# Nanobody substitutions against an SMI1/KNR4 family protein

The target is an SMI1/KNR4 family protein from Pirellulaceae.

Target sequence: MTLRDDEILEVFRELPGHRGSSAAELDATEKLLGIKFPVQYREFMELDSNRLCIAEIAAPLSHLAKLHVCATELLERDGFEFRLQADDVVFAWDEIYAFLFFKADGSNDPATWMFNYNDSESDGKPVVISESLTGYFTDRLRQYLNLSWH

Starting nanobody (numbered sequentially, not by an antibody scheme): QVQLVESGGGSVQAGGSLRLSCAASGRTDSIKLTAWFRQAPGKERENVAVISTRTGRTYYAESVKGRFTISRDNAKNTVYLQMNSLKPEDTAVYYCAALEFNFPIYYSDDFVDYWGQGTQVTVSS

Predicted complex (target, then binder):
């Protein structure tokens, strides 16, 4: 039986030992990046950024500025035409394969984009992998919870 | 906290093979990526190959693709670099590197958390 998205989030919220980011840490990171985080990003990170980091679903807040720099340098060095904007937040790196970002454009729950730089069939453009951050986190948490279950 | 010790370097004629080993000790459960870098005289250090601890996925620099193979023995906490069809331009000091987080290691060594001391590989004509 496959759980619905809200059922997955309920299971995640009920796990013991949550260790999330503080509001102060999130505020400091917003100031550093010159952006405002979406409400849904703040809520997931406040709930359990530690577990999200261990599961490789989201990077630690302390890495976000450097991830943006690395993604920018990668795009330039490898000759891609796509360019990150200042309001793009590179928040996860999918191993040696892709980086993931959302646009901090005032939306509470923006789409999640992926740029695949290590796939020979990529056309050098980012693609939407979820219509919302909630959808992205739920989908990746489903995988994590299934692997951690027994 | 983590120590990396390389071995297996040496001299070989062009066309030969060598197998480098990188043994990790200490708190190795935190390692997400392991990589080999190399530095030839007068050149910048460059990434040669990367392997993910979780998935086993690999990356190779174009100059070594098809000739080098990176692999991991989970039981021994050891990563290997099998180098076949060696060329004089492969002559370099080879370094093992480890990262505790997934970063774009093959574009920047700034993210490397632990380095080995290096092992010399010399390929003669």
């Amino acid at each position: 039986m496959t759980l619905r998205d809200d059922e997955i989030l309920e299971v995640f919220r009920e796990l013991p030992g949550h260790r999330g980011s503080s509001a102060a840490e999130l505020d400091a990171t917003e100031k550093l990046l010159g952006i405002k985080f979406p409400v849904q990003y703040r809520e997931f990170m406040e709930l359990d950024s530690n577990r999200l980091c261990i599961a490789e679903i989201a990077a630690p807040l302390s890495h976000l500025a450097k991830l943006h720099v690395c993604a920018t340098e990668l795009l330039e060095r490898d000759g891609f035409e796509f360019r990150l904007q200042a309001d793009d937040v590179v928040f996860a790196w999918d191993e040696i394969y892709a980086f993931l970002f959302f646009k901090a454009d005032g939306s509470n729950d923006p789409a999640t984009w992926m740029f695949n730089y290590n796939d020979s069939e990529s056309d050098g453009k980012p693609v939407v992998i979820s219509e919302s951050l909630t959808g992205y986190f739920t989908d990746r948490l489903r995988q994590y919870l299934n692997l951690s279950w027994h | 906290q983590v120590q990396l010790v390389e071995s297996g370097g040496g001299s070989v004629q062009a066309g030969g093979s060598l197998r480098l080993s990188c043994a990790a000790s200490g708190r190795t459960d935190s390692i997400k990526l392991t990589a080999w870098f190399r530095q030839a005289p007068g050149k910048e250090r460059e990434n040669v190959a990367v392997i993910s601890t979780r998935t086993g996925r690999t990356y190779y620099a174009e100059s070594v693709k098809g000739r080098f193979t990176i692999s991991r023995d989970n039981a021994k906490n050891t990563v290997y670099l099998q180098m076949n069809s060696l060329k004089p331009e492969d002559t370099a000091v080879y370094y093992c590197a480890a990262l505790e987080f997934n970063f774009p290691i093959y574009y920047s060594d700034d993210f490397v958390d632990y380095w080995g001391q290096g092992t010399q590989v010399t390929v003669s004509s």

All structures and outcomes here are computed predictions, and none comes from an assay.

## Mutant 1: Asn102→Leu + Ser108→Ala

Problem: If we introduce Asn102→Leu + Ser108→Ala into the binder's CDR3, should we expect it to improve?

Solution: No, expect no meaningful change, so the starting design remains the incumbent, the best so far. Asn102 hydrogen-bonds to target Glu56 and packs against Glu95, whereas leucine simply packs against both. Ser108 has no steady contact, and alanine only grazes target Lys66 and Cys70. Binder Tyr107 gains contact with target Arg77. The added packing may offset the lost bond.

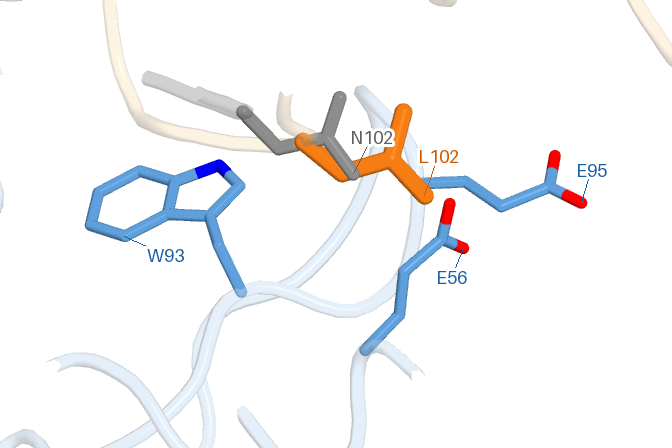
Asn102→Leu near target Glu56, Trp93 and Glu95, with the old side chain gray, the new one orange and target residues blue. Dashes in these pictures mark polar contacts in a single prediction; the text counts only contacts that most of the models share.

## Mutant 2: Asn102→Lys

Problem: Is the Asn102→Lys mutant predicted to retain less affinity than the incumbent?

Solution: Yes, it is predicted to retain less. Lysine might seem a natural partner for target Glu56 and Glu95, which Asn102 touches, but the mutant cannot be placed on the target with confidence. That leaves no reliable contacts to explain the decline.

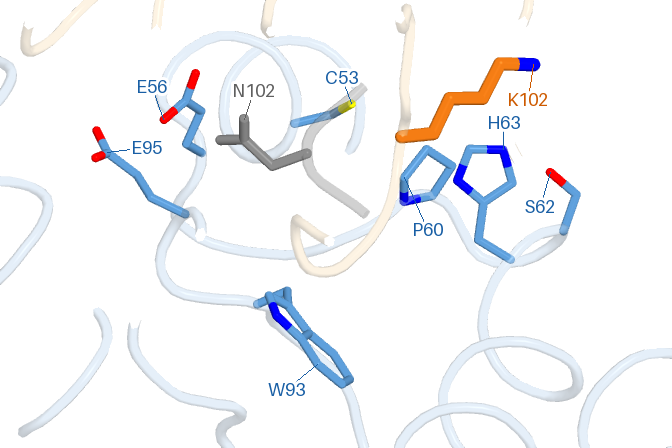
Asn102→Lys laid onto the earlier design's pose, near target Glu56, His63, Trp93 and Glu95.

## Mutant 3: Phe103→Ser + Tyr106→Phe

Problem: Would the CDR3 mutant Phe103→Ser + Tyr106→Phe be expected to outcompete the incumbent?

Solution: Yes, plausibly by a wide margin, and it becomes the incumbent. Phe103 rests on target His63 and Leu67, while Ser103 instead forms a backbone-to-backbone hydrogen bond with Glu95. Tyr106 packs against and hydrogen-bonds to target Tyr117, while Phe106 lies on Leu74, Ile96 and Tyr97, a nonpolar patch suited to a ring with no hydroxyl.

Binder Arg57 leaves target Tyr97 for a salt bridge with Glu95, to which binder Tyr59 also hydrogen-bonds. Binder Lys32 trades its salt bridge with target Glu56 for a hydrogen bond to the Ile54 backbone. The loop seems to settle differently, though neither substitution can be credited alone.

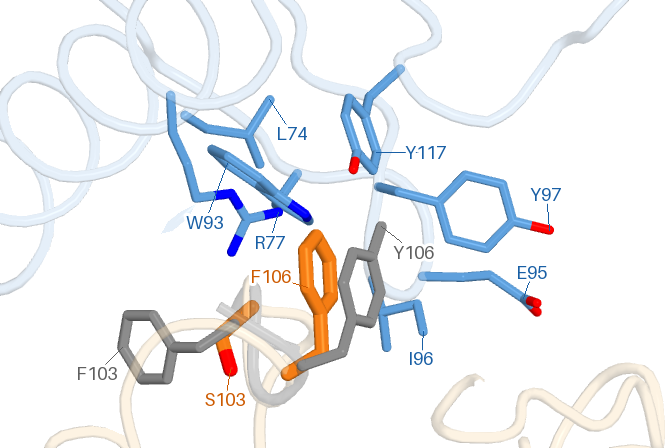
Phe103→Ser + Tyr106→Phe among target Leu74, Glu95, Ile96, Tyr97 and Tyr117.

## Mutant 4: Ser103→Ile + Tyr107→Thr

Problem: Does the Ser103→Ile + Tyr107→Thr mutant lose predicted affinity?

Solution: Yes, much of its predicted affinity is lost. Ile103 packs against target Leu67 and lacks the backbone bond to Glu95. Tyr107 lies along the target helix at Cys70, Glu73 and Arg77, hydrogen-bonding to Glu73, but the shorter threonine hardly reaches these residues. Binder Arg57 and Tyr59 also lose their bonds to target Glu95. Either substitution could be responsible.

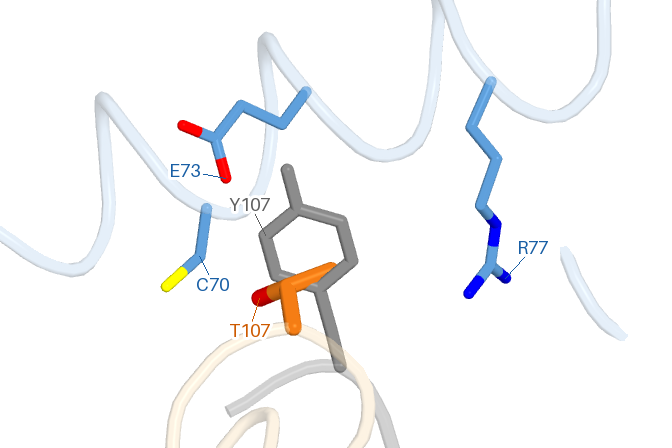
Tyr107→Thr beside target Cys70, Glu73 and Arg77.

## Mutant 5: Tyr59→Trp + Ile105→Phe

Problem: If we introduce Tyr59→Trp in CDR2 and Ile105→Phe in CDR3, should we expect improvement?

Solution: No, expect a steep decline. Tyr59 hydrogen-bonds to target Glu95 and packs against Glu95, Ile96 and Tyr97, whereas tryptophan keeps only Ile96. Binder residue 105 touches target Ile96 before and after. Binder Phe106 loses that same partner, and Arg57 and Ser103 lose their bonds to target Glu95. Two enlarged side chains around Ile96 may crowd out their neighbours.

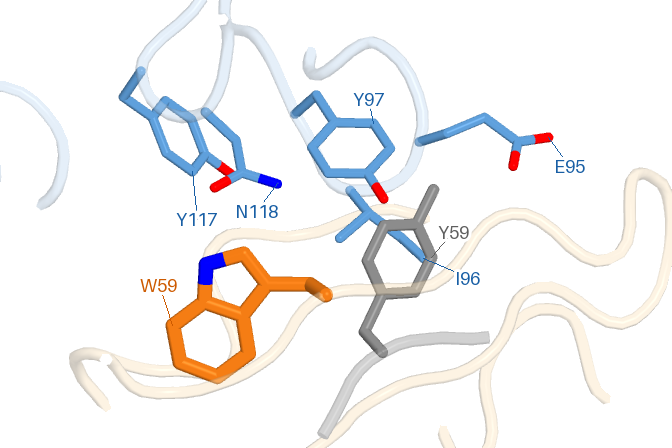
Tyr59→Trp beside target Glu95, Ile96 and Tyr97.

## Mutant 6: Phe101→Tyr

Problem: Is the CDR3 mutant Phe101→Tyr predicted to retain less affinity than the incumbent?

Solution: No, it is predicted to retain about the same, and the incumbent stays. Both rings pack against target Cys53, Pro60 and His63, and the added hydroxyl finds no partner. Binder Asn102 gains contact with target Asp94 while binder Ile105 loses target Ile96, with no evident net effect.

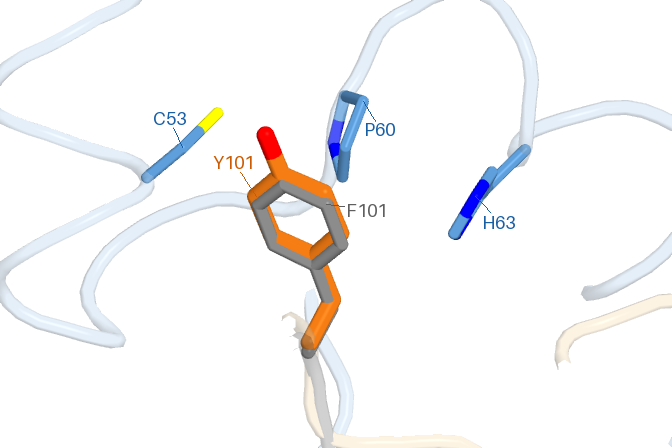
Phe101→Tyr against target Cys53, Pro60 and His63.

## Mutant 7: Ser103→Asn

Problem: Would the Ser103→Asn mutant be expected to outcompete the incumbent?

Solution: No, plausibly it would lose heavily. Asparagine hydrogen-bonds to target His63, replacing serine's backbone bond to Glu95. Binder Tyr59 loses its own bond to target Glu95, and binder Asn102 and Ile105 lose their packing on target Trp93 and Ile96. Like phenylalanine and isoleucine, asparagine engages the target's His63–Leu67 helix, which suggests that larger side chains here draw the loop away from Glu95.

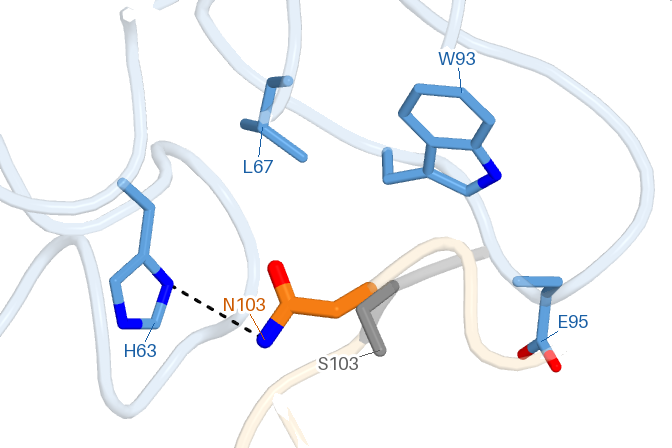
Ser103→Asn among target His63, Leu67, Trp93 and Glu95.

## Mutant 8: Ser52→Arg

Problem: Does the CDR2 mutant Ser52→Arg lose predicted affinity?

Solution: Yes, predicted affinity falls sharply. Serine hydrogen-bonds to target Glu95, and arginine forms salt bridges with both Glu56 and Glu95. However, binder Thr55 loses its hydrogen bond and packing with target Glu95, and binder Asn102 loses its packing there too. The long side chain probably displaces a close-fitting group of small ones, a cost that matching charges cannot repay.

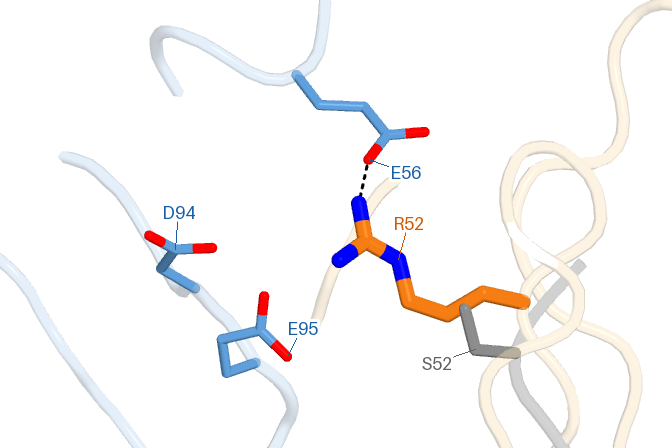
Ser52→Arg near target Glu56, Asp94 and Glu95.

## Mutant 9: Tyr59→Ala + Phe111→Asn

Problem: If we introduce Tyr59→Ala + Phe111→Asn, should we expect the binder to improve?

Solution: No, expect a large decline. Ala59 keeps target Ile96 but gives up tyrosine's contacts with Glu95 and Tyr97. In CDR3, Phe111 covers target His63, Lys66, Leu67 and Cys70, whereas asparagine offers only a hydrogen bond to Lys66. Binder Phe101 also slips off target Cys53 and Pro60, and binder Ser103 loses its backbone bond. Removing two rings probably sacrifices too much packing, though their shares cannot be separated.

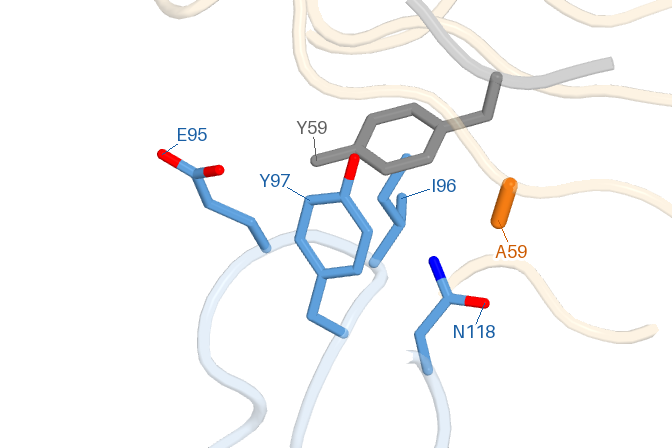
Tyr59→Ala beside target Glu95, Ile96 and Tyr97.

## Mutant 10: Ser108→Asp

Problem: Is the Ser108→Asp mutant predicted to retain less affinity than the incumbent?

Solution: No, it is predicted to hold more, and it becomes the incumbent. Serine only brushes target Cys70, while aspartate packs against it and forms a salt bridge with Lys66. Placing a negative charge beside that lysine, at a previously little-used position, is the likely benefit. The gain comes even though binder Tyr59 and Ser103 lose their hydrogen bonds to target Glu95 and binder Ile105 leaves target Ile96, so those contacts appear dispensable here.

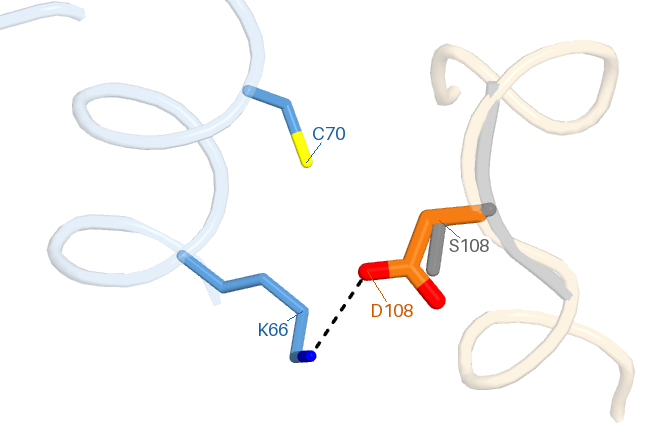
Ser108→Asp beside target Lys66 and Cys70.

## Mutant 11: Phe101→Tyr

Problem: With Asp108 in place, would the Phe101→Tyr mutant be expected to outcompete the incumbent?

Solution: Plausibly not; they look evenly matched, and Phe101 stays. Either ring again rests on target Cys53, Pro60 and His63. This patch seems indifferent to the hydroxyl.

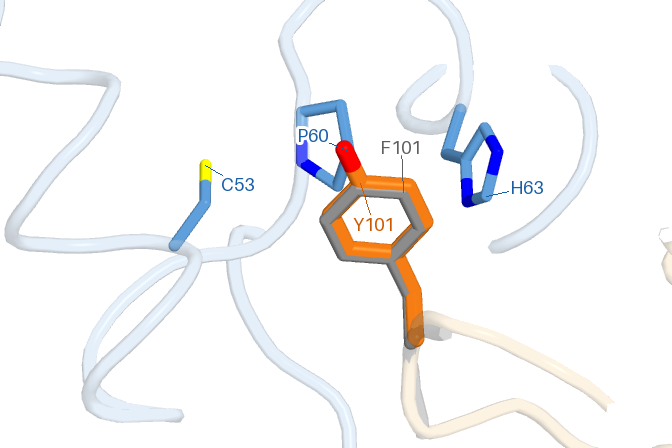
Phe101→Tyr near target Cys53, Pro60 and His63.

## Mutant 12: Thr53→Arg

Problem: Does the CDR2 mutant Thr53→Arg lose predicted affinity?

Solution: No, predicted affinity is preserved, and the incumbent stands. Neither threonine nor arginine makes steady contact with the target. Although this binder loop faces target glutamates, an added positive charge that reaches none of them appears to contribute nothing.

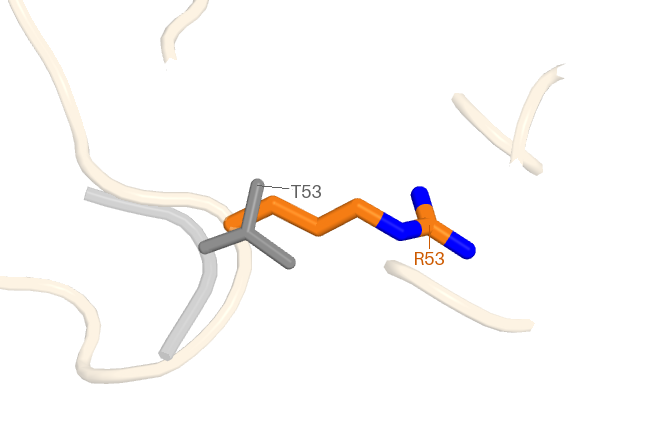
Thr53→Arg, with no target residue close enough to be drawn.

## Mutant 13: Glu100→Leu

Problem: If we introduce Glu100→Leu in CDR3, should we expect the binder to improve?

Solution: No, expect essentially no change, so the substitution is not kept. Neither side chain has a lasting contact with the target, which probably explains why exchanging a charge for a nonpolar group matters so little.

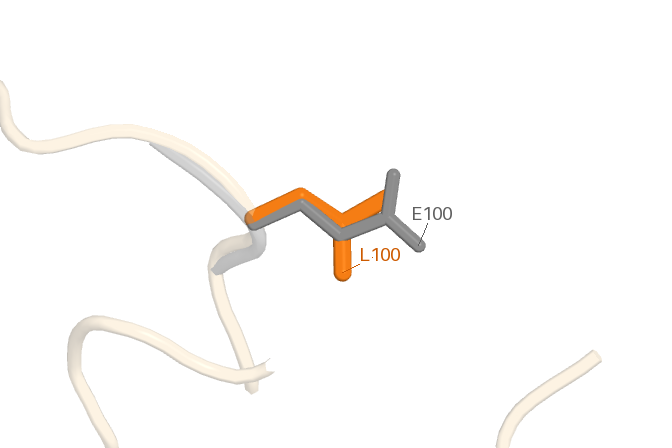
Glu100→Leu, with no target residue near enough to show.

## Mutant 14: Asp110→Leu

Problem: Is the CDR3 mutant Asp110→Leu predicted to retain less affinity than the incumbent?

Solution: Yes, it is predicted to retain less. Asp110 forms a salt bridge with target Lys66, while leucine can only pack against it. Together with the Ser108→Asp result, this suggests that the lysine is best served by two acidic partners.

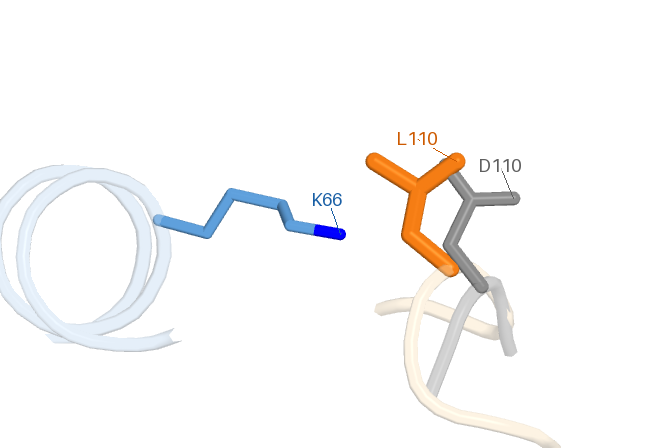
Asp110→Leu beside target Lys66.

## Mutant 15: Ser103→Gly + Phe106→Tyr

Problem: Would the Ser103→Gly + Phe106→Tyr mutant be expected to outcompete the incumbent?

Solution: No, plausibly it would fall far behind. In this incumbent, Ser103 lightly touches target Trp93, Glu95 and Ile96, and glycine brushes only the first two. Phe106 packs against target Leu74 and Ile96, whereas tyrosine merely grazes Ile96. Binder Tyr107 also loses its hold on target Glu73. The hydroxyl may fit the nonpolar patch poorly, glycine may loosen the loop, or both.

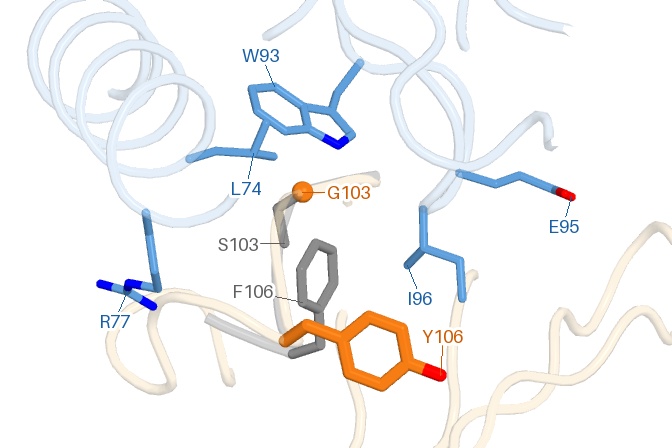
Ser103→Gly + Phe106→Tyr near target Leu74, Trp93, Glu95 and Ile96.

## Mutant 16: Thr55→Asn

Problem: Does the CDR2 mutant Thr55→Asn lose predicted affinity?

Solution: Yes, the predicted loss is large. Both residues hydrogen-bond to target Glu95, but only threonine also packs against it. Its branched shape may give a snug fit that asparagine lacks, although so small a change in contacts does not fully explain the drop.

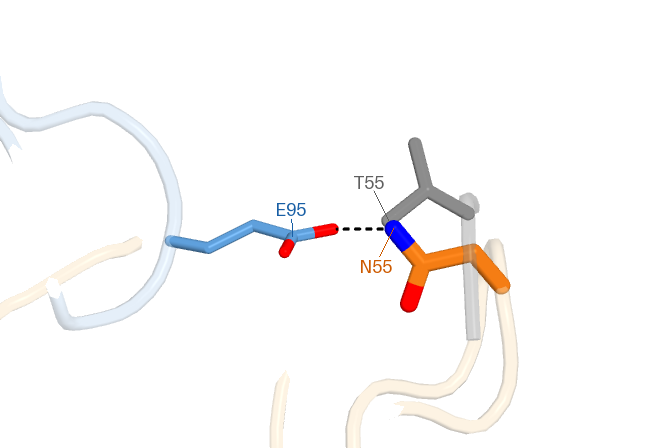
Thr55→Asn beside target Glu95.

## Mutant 17: Leu99→Ala + Phe101→Tyr

Problem: If we introduce Leu99→Ala + Phe101→Tyr in CDR3, should we expect the binder to improve?

Solution: Yes, improvement is expected, and this mutant becomes the incumbent. Binder residue 99 has no steady target contact as leucine or alanine, and Tyr101 keeps phenylalanine's packing on target Cys53, Pro60 and His63. Binder Phe106 gains contact with target Tyr97. Because Phe101→Tyr alone makes no difference on the same background, the gain points to Ala99, alone or together with Tyr101. A smaller side chain may let the loop settle better, but the contacts do not establish this.

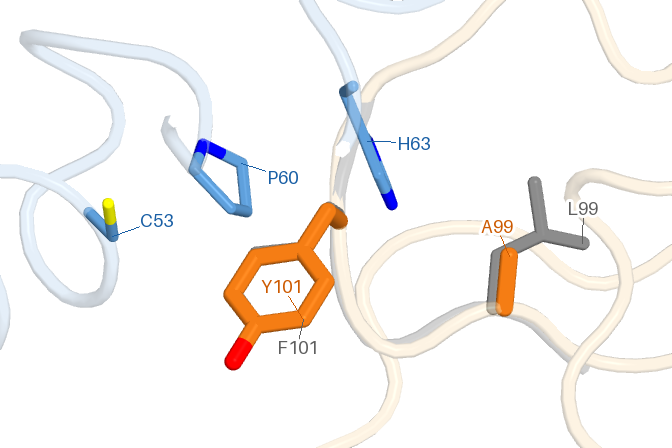
Leu99→Ala + Phe101→Tyr, with target Cys53, Pro60 and His63.

## Mutant 18: Tyr59→Arg + Asn102→Ala

Problem: Is the Tyr59→Arg + Asn102→Ala mutant predicted to retain less affinity than the incumbent?

Solution: Yes, it is predicted to retain less. Arg59 keeps tyrosine's packing on target Ile96 and Tyr97 and adds Tyr117. Ala102 keeps target Trp93 but loses asparagine's Glu56 hydrogen bond and Glu95 packing. Binder Thr58 and Tyr107 gain hydrogen bonds to target Tyr97 and Asp78, respectively. However, binder Arg57 loses its salt bridge with target Glu95, and binder Phe106 leaves target Leu74 and Ile96. These losses seem to outweigh the additions, and either substitution could cause them.

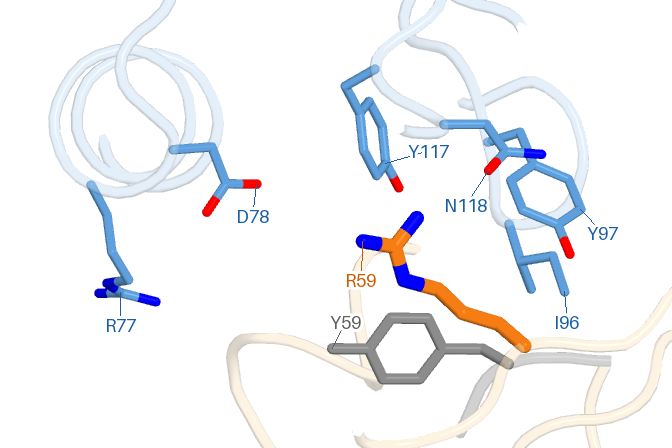
Tyr59→Arg near target Ile96, Tyr97 and Tyr117.

## The resulting design

The best design overall is mutant 17, which carries Leu99→Ala + Phe101→Tyr + Phe103→Ser + Tyr106→Phe + Ser108→Asp. It is predicted to bind far better than the starting nanobody, with a confidently modelled interface.

Final sequence: QVQLVESGGGSVQAGGSLRLSCAASGRTDSIKLTAWFRQAPGKERENVAVISTRTGRTYYAESVKGRFTISRDNAKNTVYLQMNSLKPEDTAVYYCAAAEYNSPIFYDDDFVDYWGQGTQVTVSS

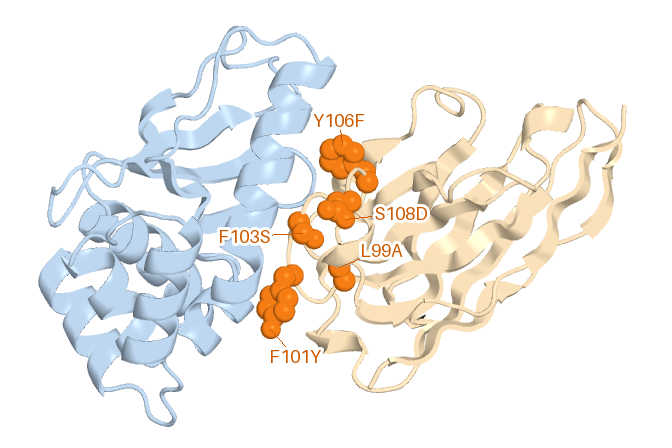
The final complex, with the target pale blue, the binder pale orange and side chains that differ from the start as orange spheres.

## What this target wants from a binder

Around target Glu56 and Glu95, the predictions favor a closely fitted polar network. Binder Ser52, Thr55 and Asn102 supply hydrogen bonds, and Arg54 and Arg57 supply salt bridges. Serine is favored at binder position 103, where the final design again has the backbone bond to target Glu95.

Elsewhere they favor aromatic packing. Binder Tyr59 and Phe106 cover target Ile96 and Tyr97, with Phe106 also reaching Leu74. Binder Tyr107 and Phe111 lie along the target helix from His63 to Arg77, and either phenylalanine or tyrosine at binder position 101 suits target Cys53, Pro60 and His63. Several of these preferences rest on paired substitutions and are therefore less certain.

For target Lys66, the predictions favor aspartates at binder positions 108 and 110. Away from the interface, alanine at binder position 99 appears helpful alongside Tyr101, while the substitutions tried at 53 and 100 make no difference.

The predictions disfavor arginine at binder position 52, lysine at 102, asparagine at 55, side chains larger than serine at 103, and trading the interface rings for small residues. A new salt bridge or hydrogen bond is unlikely to help if it dislodges the contacts around it.